Designing a minibinder against a pseudaminic acid biosynthesis N-acetyl transferase

This site mixes greasy and charged chemistry. Methionine, leucine and aromatic side chains lie among aspartates, glutamates and lysines, so a binder must cover nonpolar surface without stranding polar groups or crowding like charges. The target is a pseudaminic acid biosynthesis N-acetyl transferase from Bacteroidota, and the binder is a helical protein of 77 residues.

Target sequence: MSLSMYPKKEFFLHNLSQLSIEGFSWEVIDNSHSNFILKWRNNPNNLKFFDNQKVLTLNDQIDFLNNYNKLDRIDLILKKEDIPIGVFNIKNLGTMPEYGALIGDELYRGKGIGLLAKNSILDYWFNVLDETIIYVKNKRINKKVIESNLRLGFGFYDEDDEYVILSLDKETYNTSK

Starting binder: KSKLEELVDKYIGDFPELREAFKEALKDVTTFEELMEAIKEVVKKHGRNKFRYISKLKKKLTEVFLGDLGGDYNFID

Structure prediction before any mutation:
Amino acid sequence: MSLSMYPKKEFFLHNLSQLSIEGFSWEVIDNSHSNFILKWRNNPNNLKFFDNQKVLTLNDQIDFLNNYNKLDRIDLILKKEDIPIGVFNIKNLGTMPEYGALIGDELYRGKGIGLLAKNSILDYWFNVLDETIIYVKNKRINKKVIESNLRLGFGFYDEDDEYVILSLDKETYNTSK
Amino acid sequence: KSKLEELVDKYIGDFPELREAFKEALKDVTTFEELMEAIKEVVKKHGRNKFRYISKLKKKLTEVFLGDLGGDYNFID
Repeated sequence: MSLSMYPKKEFFLHNLSQLSIEGFSWEVIDNSHSNFILKWRNNPNNLKFFDNQKVLTLNDQIDFLNNYNKLDRIDLILKKEDIPIGVFNIKNLGTMPEYGALIGDELYRGKGIGLLAKNSILDYWFNVLDETIIYVKNKRINKKVIESNLRLGFGFYDEDDEYVILSLDKETYNTSK
Repeated sequence: KSKLEELVDKYIGDFPELREAFKEALKDVTTFEELMEAIKEVVKKHGRNKFRYISKLKKKLTEVFLGDLGGDYNFID
């Protein structure tokens, strides 16, 4: 039912070739990625940065995937040499689209891969899909990512005692890239 | 009072115009597809400066129809 909410979901999922990073490949999330996602999502060092801090079970992930086509989100796996290294998404399609990411493989953290992936997805979002705005929601404790988003041109949108919300529009993105 | 209306009151009850817009939009919703269209219409008219409240409400409304889905990857690199 993503077609009724966000008709471009099927196009995005079937046209990943325009979403390129030298030496990496993209796949749509499926069950072959589930054990990697569980490992990354349940890593104790990562849990404090998530909205939901409960340990994720395989059944939870399977239920998510069984409902995936109905959801107003796009979830992509970045791979290096056929090994999943991270998951990237845009949620709330058609309403308040929100970018999220997790570099699960620690060998690829701190090397700019997350930023390359984000820029690739943002370019696709604004310039291939012709969308006009995107948001990020970051826990306040994640100062490094908030600063990174500000450097990309995201601007303050809203906050509370736990989260900072930033936004980026197409014109700002294209001017600053 | 339906479960959907209870959630509206809980998560956006302090914003009367938005609250009533959601209650009207949700009153005949019975499917997940209808829920998503209703949320889209309210957000289109009202929602920009209330993002964090609508985001929480949408998550809870989705759980009514689909259960607690473990796909929250709002983690940062």

Every structure here, and every gain, loss or tie, is a computational estimate rather than a measurement. Each design mutates the parent, meaning the best binder so far, and is judged against it. Residues belong to the binder unless identified as the target's.

Q: Hypothetically, would Ile39 to Thr make this binder worse at binding the target or better?

A: Worse, by prediction. Ile39, in helix 3, only grazes the target's Thr95, and threonine makes no lasting contact. So small a loss explains little, though a smaller, more polar side chain may support the helix less well. The parent stays.

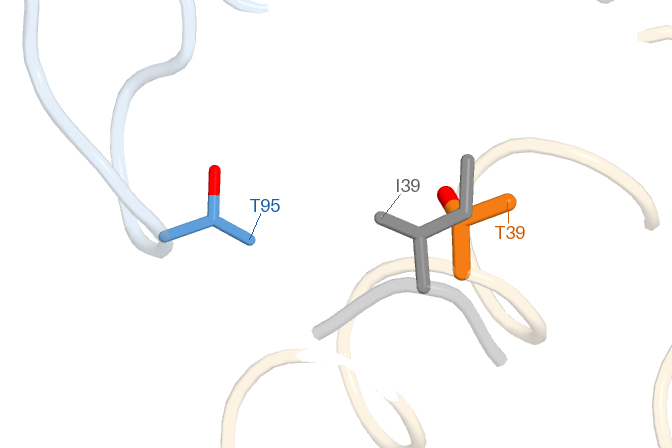
Ile39 to Thr near the target's Thr95, with the old side chain gray, the new one orange and the target blue. In every panel, a dashed line is a polar contact in that particular model; some don't hold up in repeat predictions, and the text doesn't count them.

Q: Do Glu33 to Gln and Asn74 to Glu together make this a weaker binder?

A: No, predicted binding is about unchanged. In helix 3, position 33 trades contact with the target's Met1 for a hydrogen bond to its Leu3 backbone. In the tail loop, Asn74 hydrogen bonds to the target's Asp51 and Lys91, whereas glutamate puts negative charge near its Asp51 and Glu98. The effects may cancel or both be small. Neither mutation is kept.

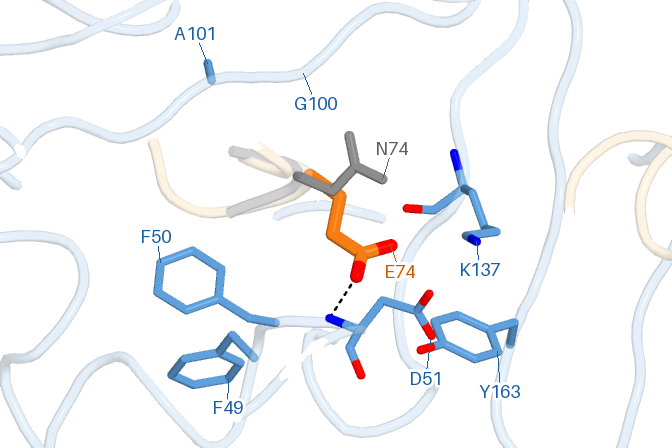
Asn74 to Glu, with the target's Phe49, Phe50, Asp51 and Lys137.

Q: Should Phe32 to Leu and Lys58 to Tyr go into the affinity-maturation round?

A: No; the pair seems to undermine predicted binding severely, leaving no reliable model of the complex. In the parent, Phe32 of helix 3 rests on the target's Lys70 and Leu71. Lys58 of helix 4 forms a salt bridge with the target's Asp72, which tyrosine cannot do, and a hydrogen bond with its Asn92. This design alone cannot apportion the blame.

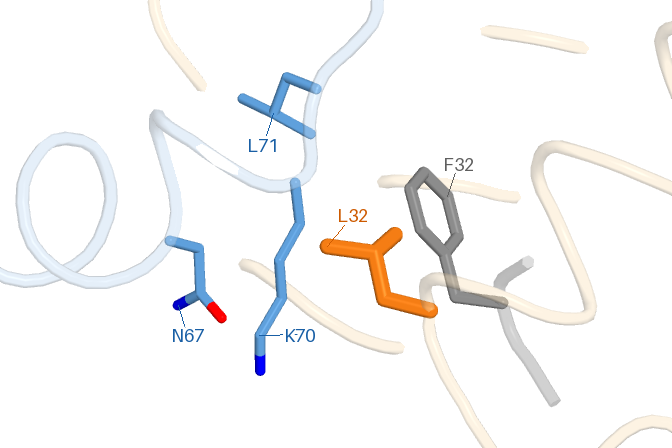
Phe32 to Leu, with the target's Asn67, Lys70 and Leu71.

Q: What consequence does Phe32 to Leu alone have for binding?

A: Essentially none is predicted, and the parent stays. Leucine still covers the target's Lys70 and Leu71 and also reaches its Asn67, so an aromatic ring appears unnecessary. This points to Lys58 to Tyr as the likely trouble in the previous pair.

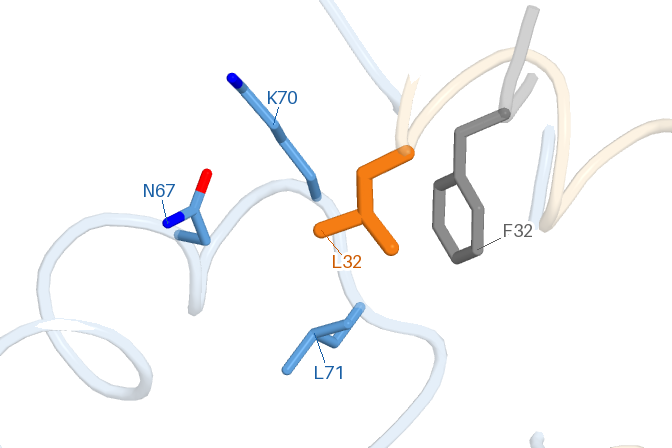
Phe32 to Leu as a single mutation, beside the target's Asn67, Lys70 and Leu71.

Q: Gly47 to Val: keep or toss, binding-wise?

A: Toss; predicted binding worsens sharply, and no dependable bound arrangement emerges. Gly47 lies in the loop between helices 3 and 4 and has no stable target contact to lose. Glycine permits backbone angles that branched valine resists, so the turn itself may need it.

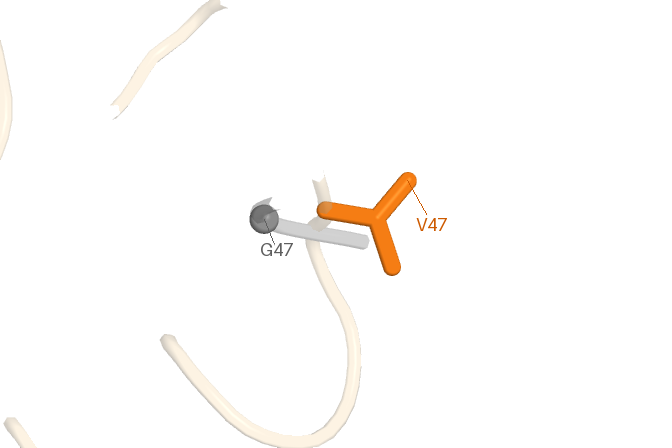
Gly47 to Val, with no target residue close enough to be drawn.

Q: Hypothetically, would Glu37 to Leu with Phe51 to Thr make binding worse or better?

A: Much worse in the model, which cannot place the binder with confidence. Glu37 in helix 3 merely brushes the target's Ser4, while Phe51 in helix 4 nestles against its Met96, Tyr135, Tyr157 and Ile165. Losing that ring is the more plausible cause, but the mutations are not separated. Both are dropped.

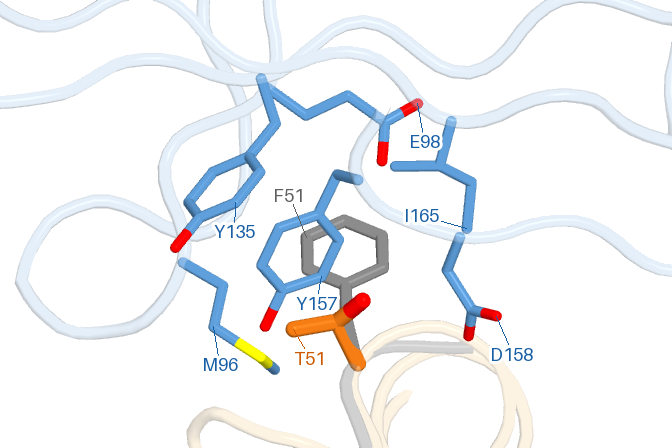
Phe51 to Thr, laid onto the parent's pose, with the target's Met96, Tyr135, Tyr157 and Ile165.

Q: Does Leu69 to Asp make this a weaker binder?

A: No, computed binding is about the same. Leu69, in the tail loop, lies against the target's Phe64 and Leu71, and aspartate gives up both contacts. That nonpolar patch apparently contributes little through this position. With nothing gained, the parent stays.

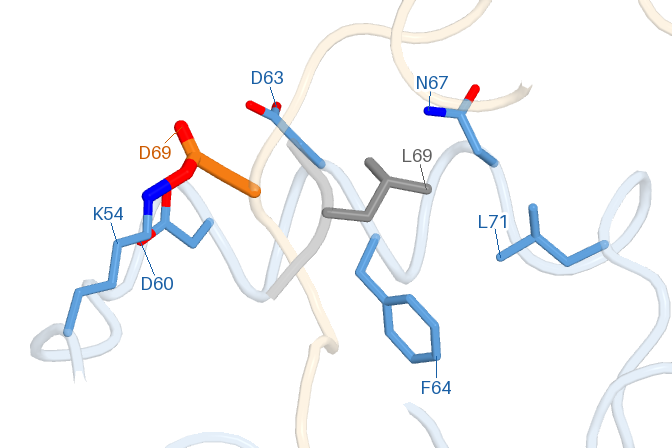
Leu69 to Asp, with the target's Asp63, Phe64, Asn67 and Leu71.

Q: Should Phe51 to Tyr go into the affinity-maturation round?

A: Yes; it is predicted to boost binding. The ring keeps its place against the target's Met96, Tyr135, Tyr157 and Ile165, and the added hydroxyl hydrogen bonds to its Glu98. Tyrosine seems to suit a nonpolar pocket with an acid at its edge. This design becomes the parent.

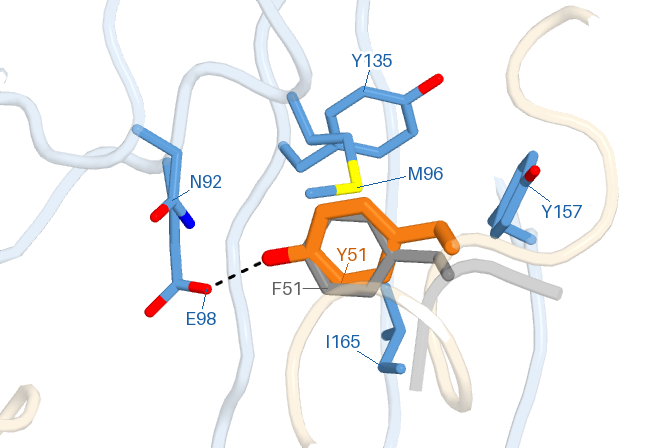
Phe51 to Tyr, with the target's Met96, Glu98, Tyr135, Tyr157 and Ile165.

Q: What consequence does Val43 to His have for binding?

A: Predicted binding becomes stronger. Valine, in helix 3, touches the target's Thr95 and Met96. Histidine keeps Met96, extends to the target's Tyr157 and hydrogen bonds to its Tyr135. A longer, polar ring probably matches these tyrosines better. Nearby, Met36 and Ile39 settle against the target's Thr95. The new parent carries His43 and Tyr51.

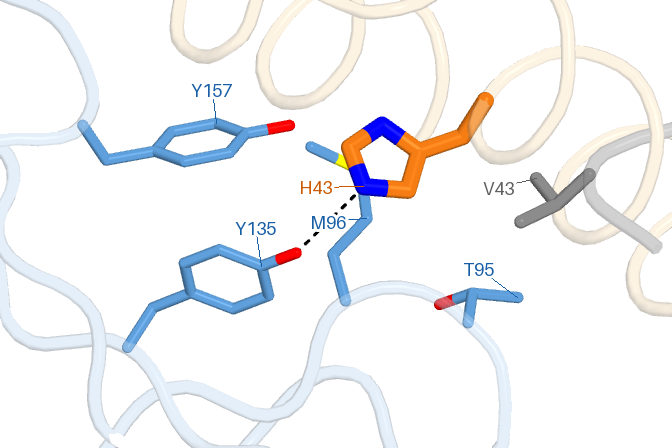
Val43 to His, with the target's Thr95, Met96, Tyr135 and Tyr157.

Q: Lys50 to Glu: keep or toss, binding-wise?

A: Toss; modelled binding worsens greatly. Lys50, just before helix 4, hydrogen bonds through its backbone to the target's Asp158. Glutamate holds no steady contact, and Met36 and Ile39 leave the target's Thr95. Reversing the charge beside the target's acidic Asp158, Glu159 and Asp160 plausibly causes repulsion.

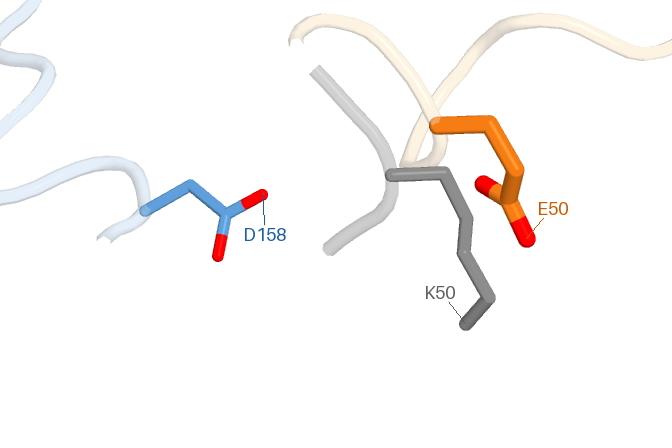
Lys50 to Glu, with the target's Asp158.

Q: Hypothetically, would Leu66 to His make binding worse or better?

A: Worse, the prediction says. Leu66, in helix 4, only skims the target's Lys70 in this parent, while histidine lies against its Met5. Elsewhere, His43 loses its hydrogen bond to the target's Tyr135. These changes offer no clear explanation, and the parent stays.

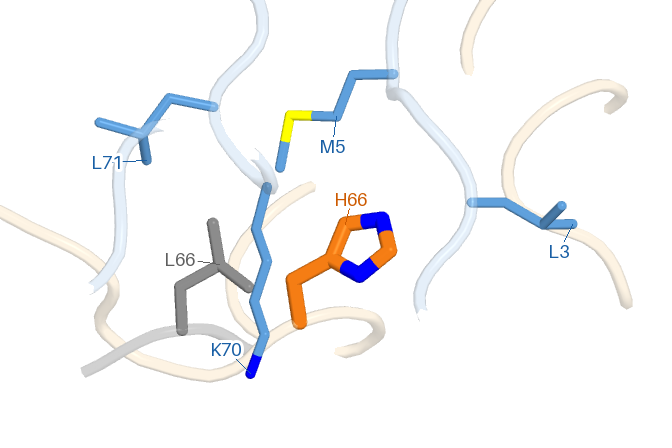
Leu66 to His, with the target's Leu3, Met5, Lys70 and Leu71.

Q: Does Asp72 to Glu in the binder's tail make it a weaker binder?

A: No, binding is expected to stay about level. Aspartate lightly touches the target's Asn52 and Arg73, and glutamate is just as loosely engaged with its Arg41 and Asn52. Tyr73 loses a backbone hydrogen bond to the target's Arg73 at no evident cost. Either acid seems acceptable, and aspartate stays.

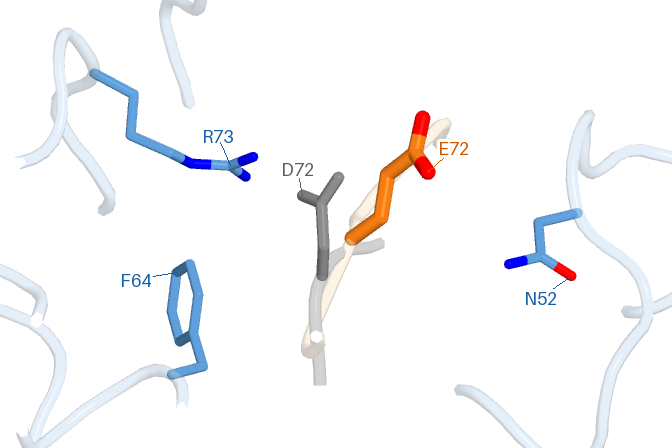
The binder's Asp72 to Glu, with the target's Asn52, Phe64 and Arg73.

Q: Should Phe75 to Gln go into the affinity-maturation round?

A: No; it seems to undermine predicted binding. Phe75, in the tail, sits among the target's Phe50, Val87, Ala101 and Leu102. Glutamine finds no lasting partner, and neighbouring Tyr73 loses contact with the target's Phe64. A polar amide is probably a poor substitute for a ring in this hydrophobic pocket.

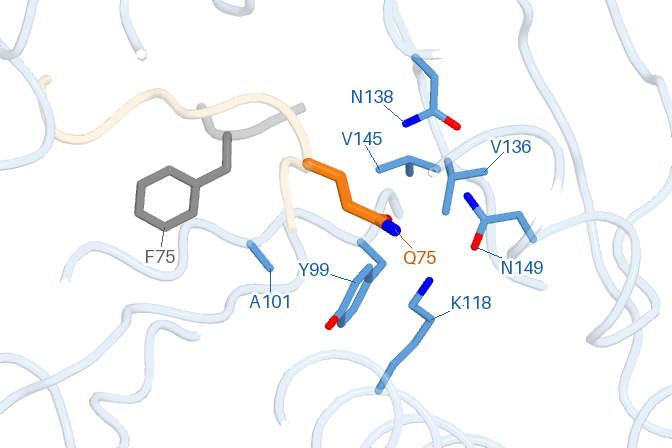
Phe75 to Gln, with the parent laid onto the new pose and the target's Tyr99, Ala101, Lys118 and Val136.

Q: What consequence do Gly47 to Ser and Leu69 to Val have for binding?

A: Predicted binding becomes weaker, so both are dropped. Serine loses the glycine's faint touch on the target's Tyr157. Valine keeps the target's Leu71 but no longer reaches its Asn67. Since position 69 tolerated aspartate earlier and position 47 rejected valine, suspicion falls on the glycine's loss, though this pair cannot prove it.

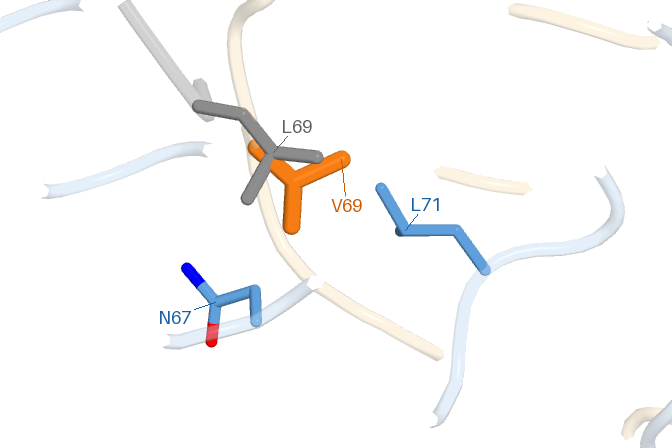
Leu69 to Val, with the target's Asn67 and Leu71.

Q: Ile39 to Ser: keep or toss, binding-wise?

A: Toss; computed binding falls steeply, and the complex has no trustworthy pose. In this parent, Ile39 rests on the target's Thr95. Serine is polar like the earlier threonine and smaller still. Both results suggest that this position needs nonpolar bulk, perhaps as much for the binder's fold as for the interface.

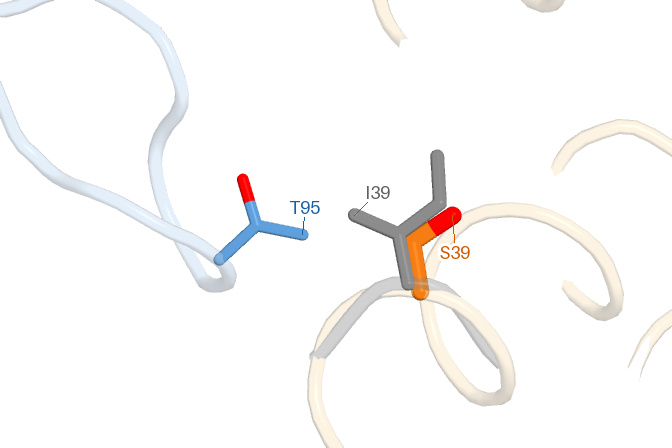
Ile39 to Ser, laid onto the parent's pose, with the target's Thr95.

Q: Hypothetically, would Lys58 to Ala with Phe75 to Pro make binding worse or better?

A: Far worse by prediction, and the binder shifts on the target. Alanine forfeits the salt bridge to the target's Asp72 and the hydrogen bond to its Asn92. Proline leaves the phenylalanine's pocket, instead touching the target's Phe64 and making a backbone hydrogen bond to its Arg41. Either loss could matter, and neither mutation is kept.

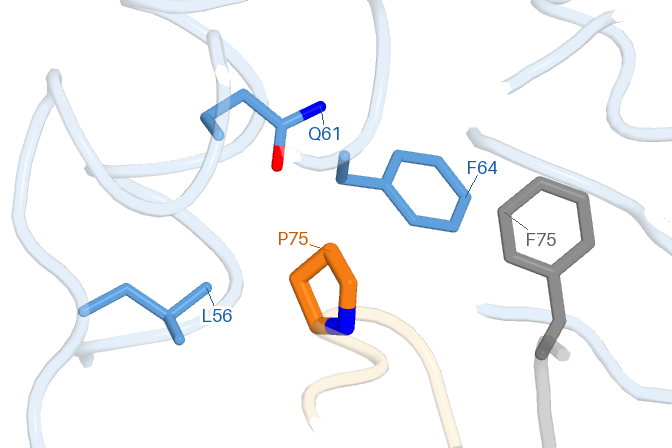
Phe75 to Pro, with the parent laid onto the new pose and the target's Leu56, Gln61 and Phe64.

Q: Do Arg52 to Leu and Leu66 to His together make this a weaker binder?

A: No, a stronger one is predicted, and it becomes the parent. Arg52, in helix 4, forms a salt bridge with the target's Asp160 but sits near its positive Lys137. Leucine removes that like-charge pairing, fits against the target's Lys137, Glu159, Asp160, Tyr163 and Ile165, and hydrogen bonds through its backbone to the target's Asp158. His66 now lies on the target's Lys70 and Leu71, hydrogen bonding to the Lys70 backbone.

Because His66 alone fared worse on the same parent, Leu52 appears to make the difference, although it is never tried alone and the two may cooperate. The hydrogen bonds from His43 to the target's Tyr135 and from Lys50 to its Asp158 disappear, so neither seems essential.

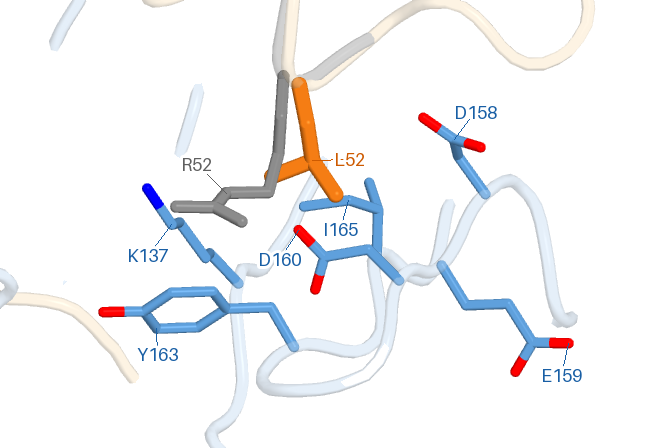
Arg52 to Leu, with the target's Lys137, Asp158, Glu159, Asp160, Tyr163 and Ile165.

Q: Should Lys40 to Ile go into the affinity-maturation round?

A: No; it seems to undermine modelled binding badly. Lys40, in helix 3, only brushes the target's Gly94 and Thr95. Isoleucine presses on that glycine, the binder moves, and Phe32 and Met36 lose the target's Asp72. A branched side chain may fit poorly so close to the target's loop. The parent stays.

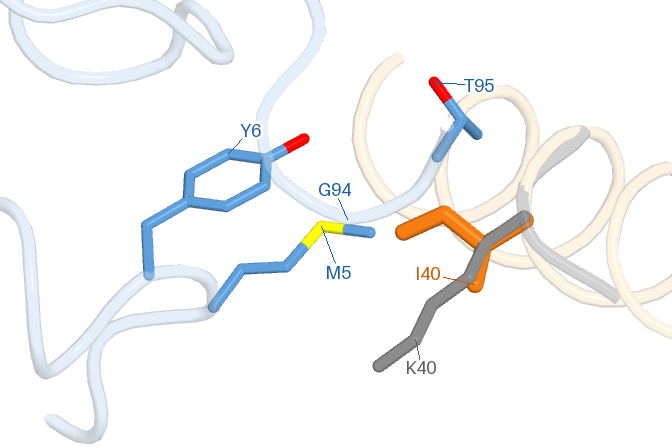
Lys40 to Ile, with the parent laid onto the new pose and the target's Met5, Tyr6, Gly94 and Thr95.

The best design overall carries Val43 to His, Phe51 to Tyr, Arg52 to Leu and Leu66 to His. Its predicted binding is far better than the starting binder's, and its interface is modelled with confidence.

Final binder: KSKLEELVDKYIGDFPELREAFKEALKDVTTFEELMEAIKEVHKKHGRNKYLYISKLKKKLTEVFHGDLGGDYNFID

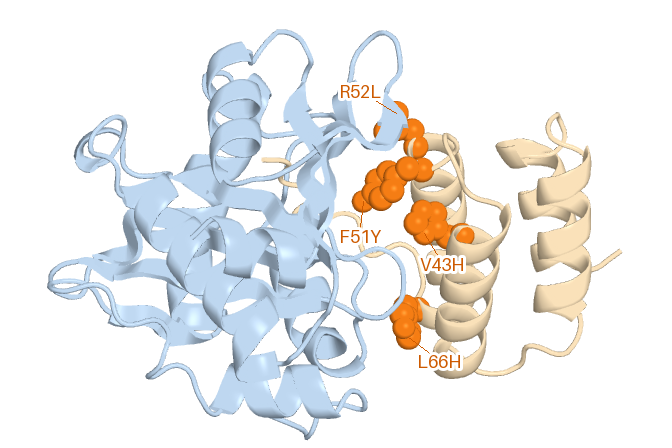
The final complex, with the target pale blue, the binder pale orange and side chains that differ from the start as orange spheres.

The predictions favor a binder that covers the target's Met96, Tyr135, Tyr157 and Ile165 with rings that can also hydrogen bond. Tyr51 reaches the target's Glu98, and His43 ends up bonded to its Tyr157. Next door, nonpolar Leu52, in company with His66, is preferred to an arginine beside the target's Lys137. The models also favor nonpolar bulk at 39, an aromatic at 75 for the pocket around the target's Val87 and Leu102, and probably lysine at 58 for its Asp72 and Asn92. The tail's Ile76 and Asp77 add backbone hydrogen bonds, but their importance is untested.

Positions 32, 69 and 72 tolerate some change. The predictions argue against replacing Gly47, putting an acid at 50 or isoleucine at 40, using small polar residues at 39, and giving up the ring at 75 or, probably, at 51.